# Fitting a nanobody to a pterin dehydratase

The surface this nanobody covers is made of beta strands, loops and short stretches of helix. It offers a tryptophan, a phenylalanine and histidines to nestle against, along with charged side chains and backbone groups available for hydrogen bonding. It belongs to a putative pterin-4-alpha-carbinolamine dehydratase from Bacillales.

Target sequence: MAERLTDDEIQAALAKVPEWRLEEKTIWRRYRFPSFMEAVGFVNRVAEVAERRNHHPFISLDYKVVTLRLTSWHAGGLTQADFDEAAEFDALYGSAGQA

Starting nanobody: QVQLVESGGGLVQTGDSLRLSCAASGRTSDILYMGWFRQAPGKERELVAAIDWRIGRTYYADFAKGRFTISRDNAKNMLYLRMSSLKPEDTAVYYCAALAAVYDGPRVTLKEYWGQGTQVTVSS

The two are predicted to dock like this:
């Protein structure tokens, strides 16, 4: 079972995903898009990552804004898997932002 | 909101089996995880087992592996814990818990919900 990160480990991991915010046992980020269809496309790519990792964020889509939340509640909080996936979602967003 | 009610606790002897049940009601479509936790006298509450409610993936604490089985009935919104080969050190209050989405207008947060607990006592 993946081990829950300590508070110090969480702060170090957050430094690598600086757009993500800590809220109790979760991390979250908003992603903004120029259009609804681009936001929907991003959600589809997020879904592909989540299925591959078998680790599924809570996904909220409000028109052109996607909010993702991650947790390893089964481990009692956050694990490195949450931060690794957050980094992959950030990479998806960077490439969706074009050249 | 989600309401959780545990049942099935009691006094048993070393080596016995026991099945705990948890009925979930309210906004159960918003549940992301459910699980069983326990708290023995003088100890902190600890995970026993959890299930990702959306995909069915299960997780067990090391002490529970091989002895305890978490399961669910989605149609009835029931969570179960079958405990076998019980030992005196399993004596604790067992809690059903859930993590669920809570909507406040456009804002969504994730919140924990807890049952009142059911006592399990394992005598030698």
């Amino acid at each position: 079972m993946a081990e829950r990160l300590t508070d110090d480990e969480i702060q170090a991991a957050l430094a690598k995903v600086p757009e993500w915010r800590l809220e109790e046992k979760t991390i979250w980020r908003r992603y903004r898009f120029p259009s609804f269809m681009e936001a929907v496309g991003f959600v589809n790519r997020v879904a592909e990552v989540a299925e591959r990792r078998n680790h599924h964020p809570f996904i909220s889509l409000d028109y052109k804004v996607v909010t993702l939340r991650l947790t390893s509640w089964h481990a009692g909080g956050l694990t490195q898997a949450d931060f690794d996936e957050a980094a992959e979602f950030d990479a998806l967003y960077g490439s969706a932002g074009q050249a | 909101q989600v309401q959780l009610v545990e049942s099935g606790g009691g006094l048993v002897q070393t080596g016995d089996s026991l099945r705990l049940s948890c009925a979930a009601s309210g906004r159960t479509s918003d549940i992301l995880y459910m699980g069983w936790f326990r708290q023995a006298p003088g100890k902190e509450r600890e995970l026993v087992a959890a299930i990702d409610w959306r995909i069915g993936r299960t997780y067990y604490a090391d002490f529970a592996k091989g002895r305890f089985t978490i399961s669910r009935d989605n149609a009835k919104n029931m969570l179960y814990l079958r405990m076998s080969s019980l030992k005196p050190e399993d004596t604790a209050v067992y809690y059903c818990a859930a993590l669920a989405a809570v909507y406040d207008g456009p804002r969504v947060t994730l919140k924990e919900y807890w049952g009142q607990g059911t006592q399990v006592t394992v005598s030698s």

All structures and binding effects here are computed predictions, with no experimental measurement behind them. Numbering runs sequentially along each chain and follows no antibody scheme.

At the start, the binder uses its three binding loops, CDR1 to CDR3, and a little framework. Its Tyr33, Phe37, Ala97 and Leu99 surround target Trp73, while its Leu32, Ala101, Val108 and Leu110 meet target Phe58. Binder Arg54 and Arg57 hydrogen-bond to the target's backbone, and binder Arg107 and Glu112 form salt bridges with target Glu23 and Lys25.

Each trial applies script-chosen changes to the reference, the highest-ranked binder so far.

## Trial 1: I55W

I55W, in CDR2, is predicted to be harmful. Binder Ile55 rests against target His56, whereas tryptophan finds no lasting partner. Binder Arg54 also loses its hydrogen bond to the His56 backbone, although binder Arg57 gains one to target Asn54. The large ring probably fits poorly beside this loop, and Ile55 stays.

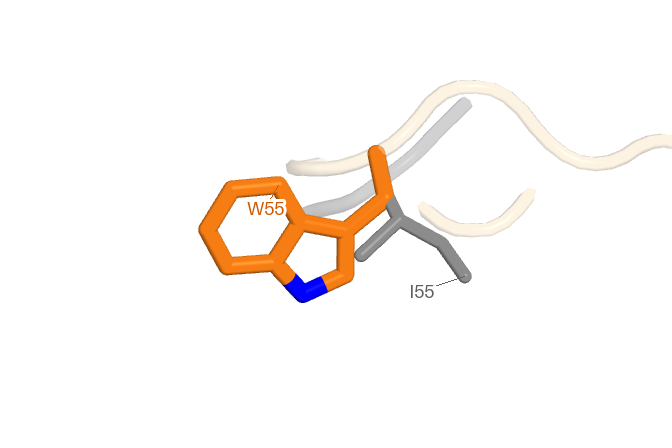
I55W with the old binder laid onto the new pose, old side chain gray and new orange; target residues, blue in the close-ups, are too distant to draw here. Only one of the repeated predictions is pictured each time, with dashes for its possible hydrogen bonds; some don't hold up in repeat predictions, and the text doesn't count them.

## Trial 2: A101L

The calculation disfavors A101L in CDR3. Leucine touches target Phe58 as alanine does, but binder Leu32 loses that ring, and binder Arg54 loses its backbone bonds to target His56 and Pro57. New contacts with target His74 and Asn54 apparently do not compensate. The extra bulk may shift the binder, and the change is dropped.

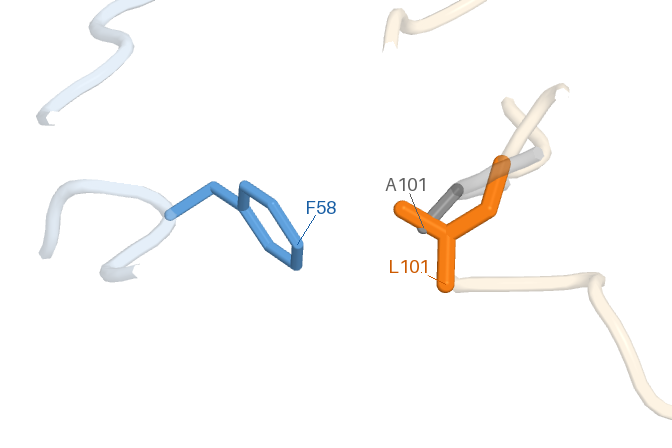
A101L beside target Phe58.

## Trial 3: L99Y and T109Y

Together, the CDR3 changes L99Y and T109Y are predicted to be helpful. Binder Tyr99 keeps leucine's contact with target Trp73 and also reaches target Thr26 and Thr71. Binder position 109 only grazes target Glu23 and Arg69 before and after, while binder Leu110 lets go of target Phe58 and Arg69.

The longer aromatic side chain at 99 plausibly covers more surface, but neither change is tested alone. Both enter the reference.

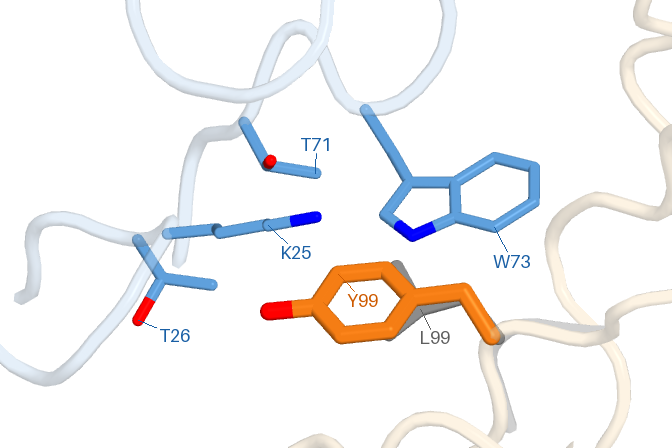
L99Y with target Lys25, Thr26, Thr71 and Trp73.

## Trial 4: Y33H and I55T

Pairing Y33H in CDR1 with I55T in CDR2 is predicted to be harmless, with no clear gain. Histidine preserves tyrosine's contact with target Trp73, while threonine only brushes target His56, which isoleucine leans on. Both effects could be small, or they could cancel. The reference is unchanged.

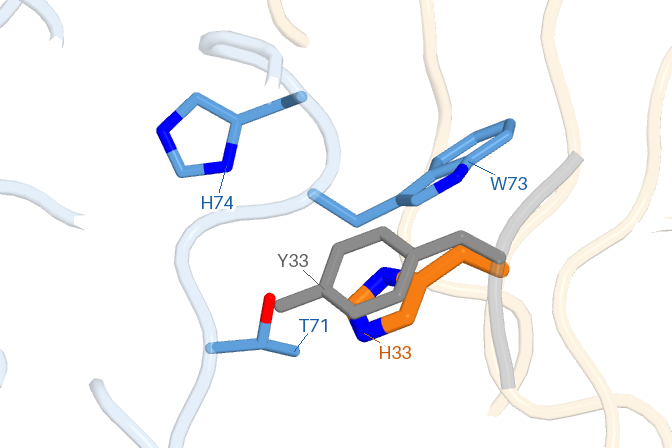
Y33H near target Thr71, Trp73 and His74.

## Trial 5: Y103V and V108Y

Y103V and V108Y, both in CDR3, are computed to be strongly unfavorable. Binder position 103 loses its faint contact with target Phe58. Binder position 108 keeps its backbone hydrogen bond to target Arg69, but its side chain leaves Phe58 for that arginine. The salt bridge from binder Arg107 to target Glu23 disappears too. Tyrosine may be too large for valine's niche, and the pair is discarded.

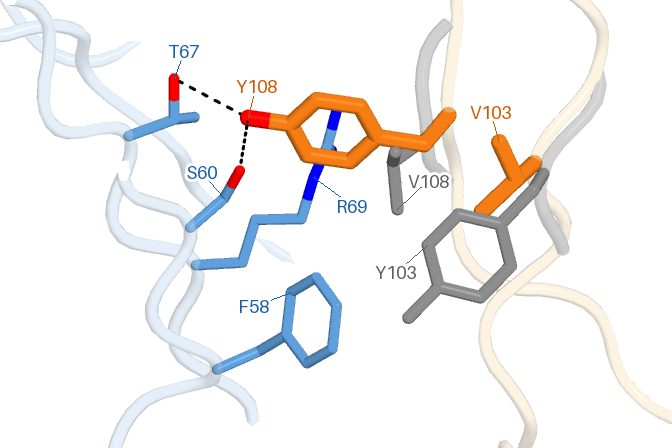
V108Y and Y103V with target Phe58, Ser60, Thr67 and Arg69.

## Trial 6: Y33A

The CDR1 change Y33A is strongly disfavored by the calculation. Alanine still touches target Trp73, but CDR2 loosens: binder Arg54 loses its backbone bonds to target His56 and Pro57, and binder Ile55 leaves His56. Binder Leu110 does regain target Phe58 and Arg69. The tyrosine ring may help hold the neighboring loop in position, and it stays.

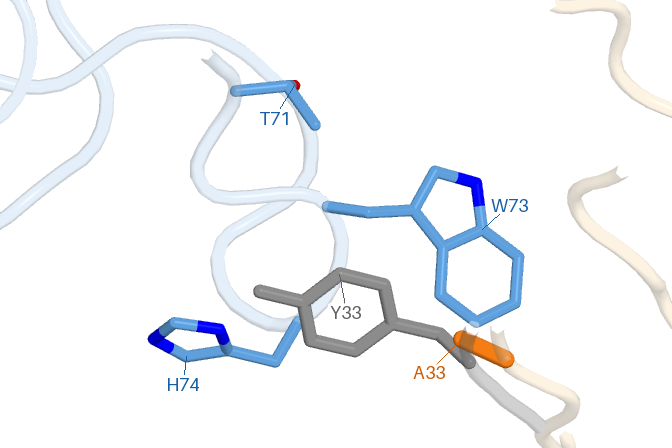
Y33A beside target Thr71, Trp73 and His74.

## Trial 7: I55Q and Y99E

I55Q in CDR2 with Y99E in CDR3 is predicted to be very harmful. In the reference, binder Ile55 meets target His56, and binder Tyr99 spans target Thr26, Thr71 and Trp73. The variant cannot be placed reliably, so its contacts are unknown. Burying a carboxylate where an aromatic ring sits could be costly. Neither change is kept.

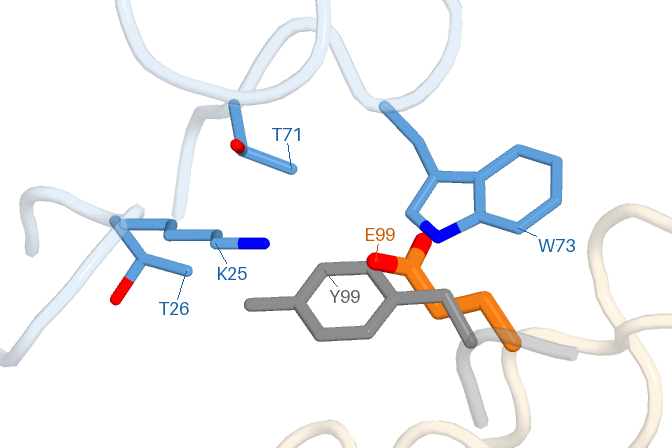
Y99E with target Lys25, Thr26, Thr71 and Trp73.

## Trial 8: L32Y and Y59Q

The calculation strongly disfavors L32Y in CDR1 combined with Y59Q in CDR2. Binder Leu32 normally lies against target Phe58, and binder Tyr59 against target His74. No dependable complex emerges, so crowding at 32 and the loss of a ring at 59 are only possible explanations. The reference stands.

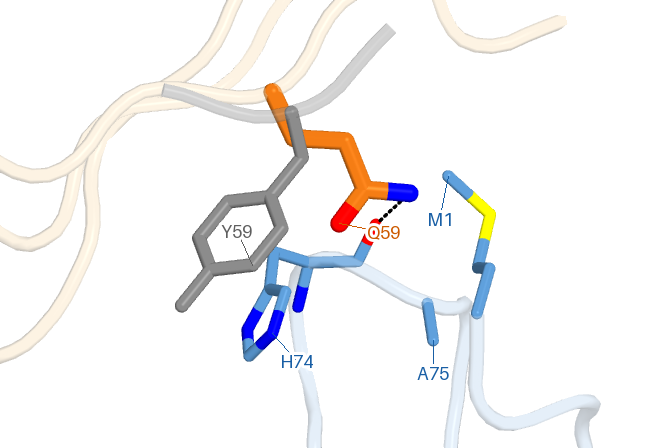
Y59Q near target Met1, His74 and Ala75.

## Trial 9: L32R and Y33R

Placing L32R and Y33R side by side in CDR1 is computed to be highly unfavorable. The original residues touch target Phe58 and Trp73, while the variant's position is uncertain. Arginine can stack on aromatic rings, but stripping water from adjacent positive charges probably costs too much here. Both changes are dropped.

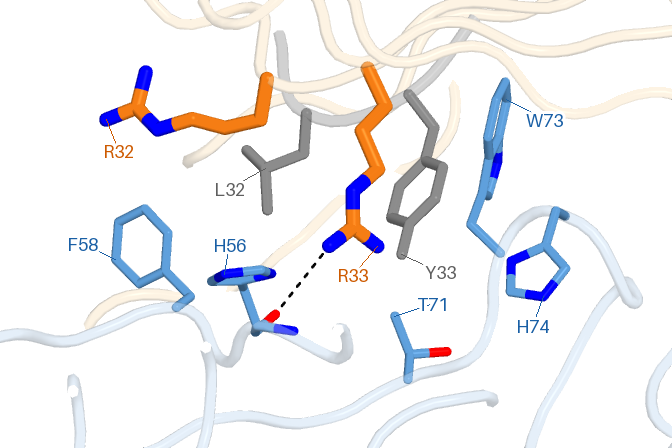
L32R and Y33R with target His56, Phe58, Thr71, Trp73 and His74.

## Trial 10: Y59W and V108I

Y59W in CDR2 and V108I in CDR3 are jointly favored by the calculation. Tryptophan takes over tyrosine's contact with target His74. Isoleucine retains valine's contact with target Phe58 and the backbone bond to target Arg69, and now also nestles against that arginine.

Each change enlarges a side chain while preserving its character, which may fill the interface more snugly. Their contributions cannot be separated, and both join the reference.

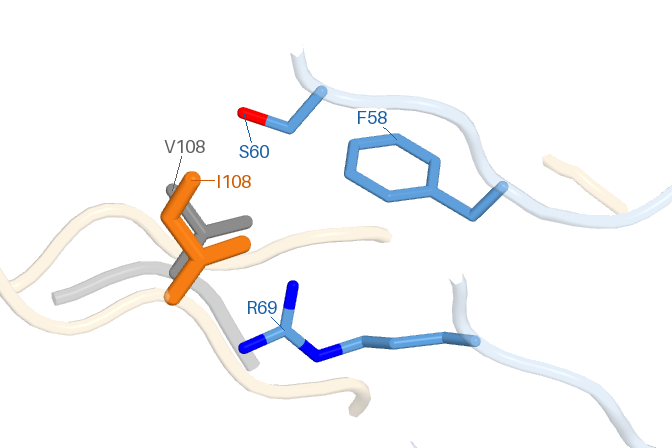
V108I beside target Phe58, Ser60 and Arg69.

## Trial 11: G35N and R107G

Combining G35N in CDR1 with R107G in CDR3 is predicted to be very harmful. Binder Gly35 sits just within reach of target Trp73, and binder Arg107 pairs with target Glu23. The variant has no trustworthy placement. Glycine cannot supply the salt bridge, and asparagine may crowd the tryptophan, so either could be responsible. Neither is retained.

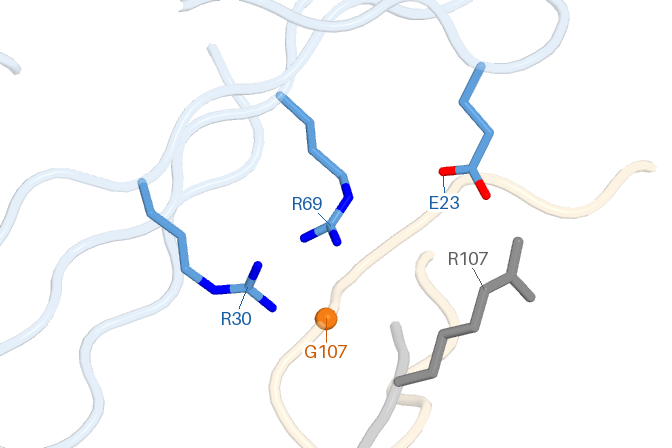
R107G with target Glu23, Arg30 and Arg69, the variant laid onto the earlier design's pose.

## Trial 12: Y33H

On its own, Y33H is computed to be strongly unfavorable. In this reference, binder Tyr33 touches target Thr71 as well as Trp73, and histidine keeps only the latter. Binder Arg54 loses its bond to the target His56 backbone, and binder Ile108 no longer presses on target Arg69, although binder Leu110 regains target Phe58.

As with alanine, a smaller residue at this CDR1 site seems to unsettle contacts elsewhere. Tyr33 stays.

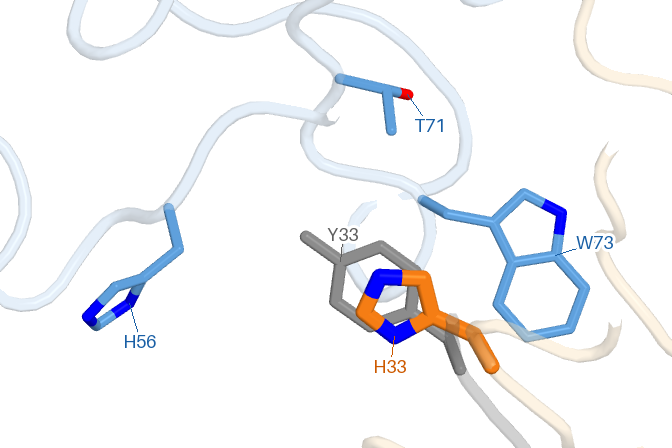
Y33H with target His56, Thr71 and Trp73.

## Trial 13: I55T

I55T alone is predicted to be helpful. Binder Ile55 now only skims target Asn54 and His56, whereas threonine settles against His56. Threonine is branched like isoleucine but smaller and more polar, which may suit this polar loop. It enters the reference.

The even result in trial 4 could therefore reflect I55T offsetting Y33H, though the reference there is different and threonine's contact is fainter.

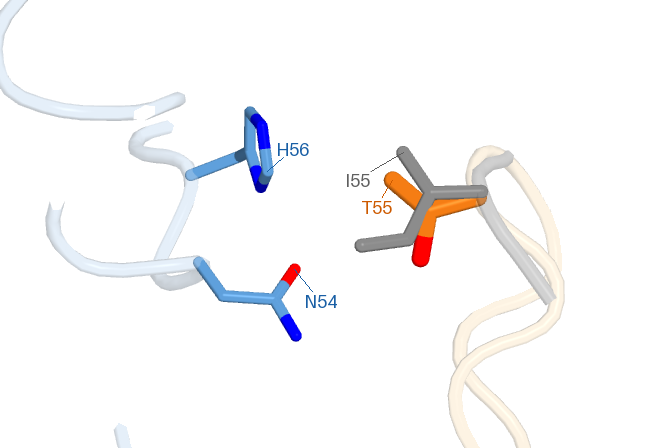
I55T beside target Asn54 and His56.

## Trial 14: G35D and A98N

G35D in CDR1 with A98N in CDR3 is heavily disfavored by the calculation. Both original residues are tiny and lie at the fringe of target Trp73. The variant's binding geometry is unresolved, but larger polar groups may lack both room and hydrogen-bond partners there. The reference is unchanged.

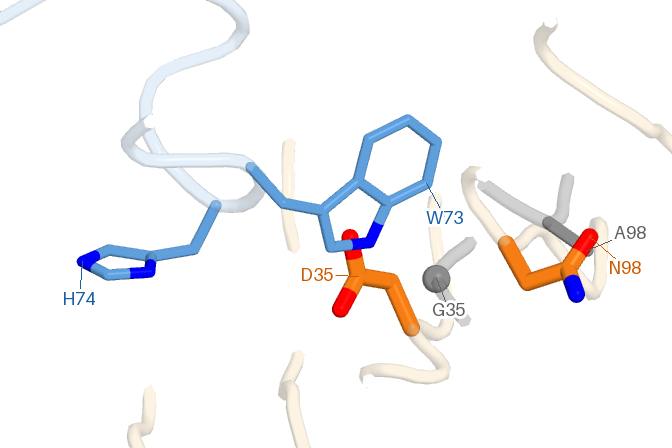
G35D and A98N near target Trp73 and His74.

## Trial 15: Y99Q and I108A

The CDR3 pair Y99Q and I108A is computed to be highly unfavorable. Binder Tyr99 covers target Thr26, Thr71 and Trp73, and binder Ile108 covers target Phe58 and Arg69. The replacements yield no reliable complex, plausibly because they remove nonpolar surface at both aromatic sites at once. They are discarded.

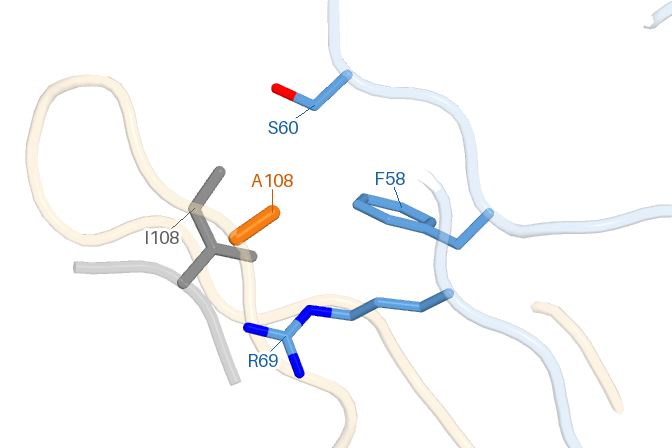
I108A with target Phe58, Ser60 and Arg69.

## Trial 16: G35W and A98I

G35W in CDR1 plus A98I in CDR3 is predicted to be very harmful. The small originals make only glancing contact with target Trp73, and the variant cannot be positioned with confidence. Since polar and nonpolar replacements both fare badly, limited space is a reasonable guess, though neither site is tested alone. Binder Gly35 and Ala98 remain.

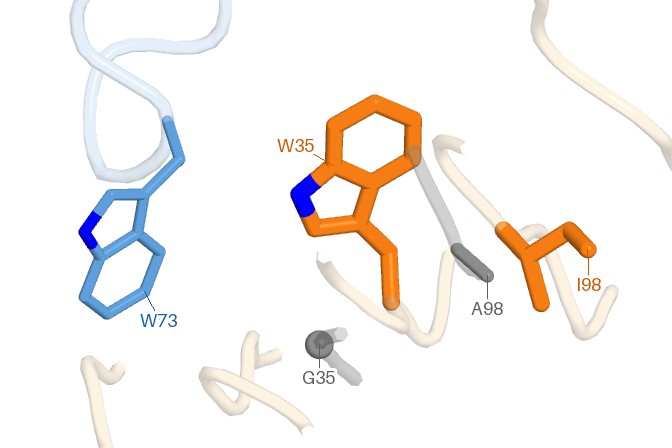
G35W and A98I beside target Trp73.

## Trial 17: M34L and T55G

The calculation disfavors M34L in CDR1 together with T55G in CDR2. Binder position 34 hardly meets target Trp73 either way. Glycine gives up threonine's contact with target His56, and binder Arg54 loses its backbone bonds to target His56 and Pro57. A more flexible CDR2 could explain this, although M34L may contribute. Neither is kept.

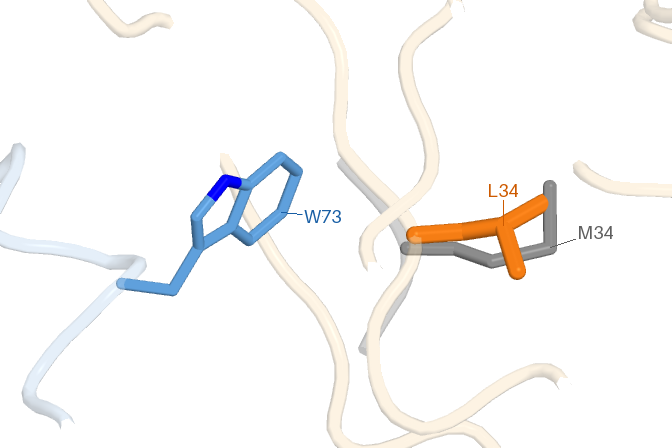
M34L near target Trp73.

## The final design

The best design overall is the reference from trial 13, carrying I55T, Y59W, L99Y, V108I and T109Y. It is computed to be far more favorable than the starting nanobody, and its interface is predicted with confidence.

Final sequence: QVQLVESGGGLVQTGDSLRLSCAASGRTSDILYMGWFRQAPGKERELVAAIDWRTGRTWYADFAKGRFTISRDNAKNMLYLRMSSLKPEDTAVYYCAAYAAVYDGPRIYLKEYWGQGTQVTVSS

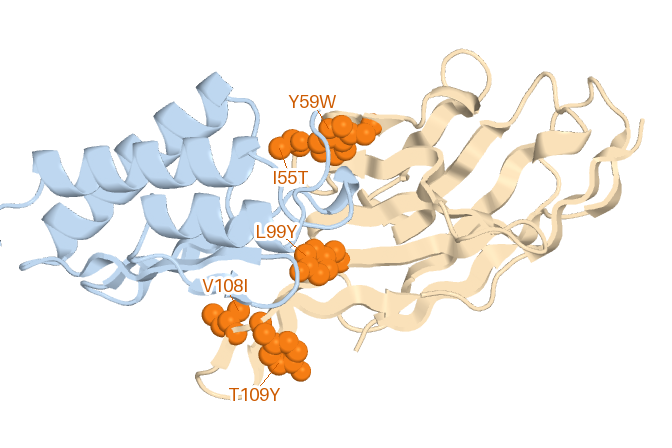
The whole final complex, with the target pale blue, the binder pale orange and side chains that differ from the start as orange spheres.

## What this target wants

The predictions favor close coverage of target Trp73 and Phe58. Around Trp73, that means binder tyrosines at 33 and 99, alongside Phe37 and Ala97, with Gly35 and Ala98 left small. Around Phe58, they favor aliphatic binder residues of the appropriate size: Leu32, Ala101 and Ile108. Target His74 appears to suit a broad ring such as binder Trp59.

Beside target His56, the preferred binder residue is the compact, polar Thr55. The favored designs also keep the hydrogen bonds from binder Arg54 and Arg57 to the target's backbone, and the salt bridges from binder Arg107 and Glu112 to target Glu23 and Lys25.

From single changes, the predictions argue against shrinking binder Tyr33 or adding bulk at 55 or 101. From paired changes, where blame is less certain, they discourage new charges beside the target's aromatic rings, larger residues at 35 and 98, glycine at 55 or 107, loss of the ring at 59 or 99, and either alanine or tyrosine at 108.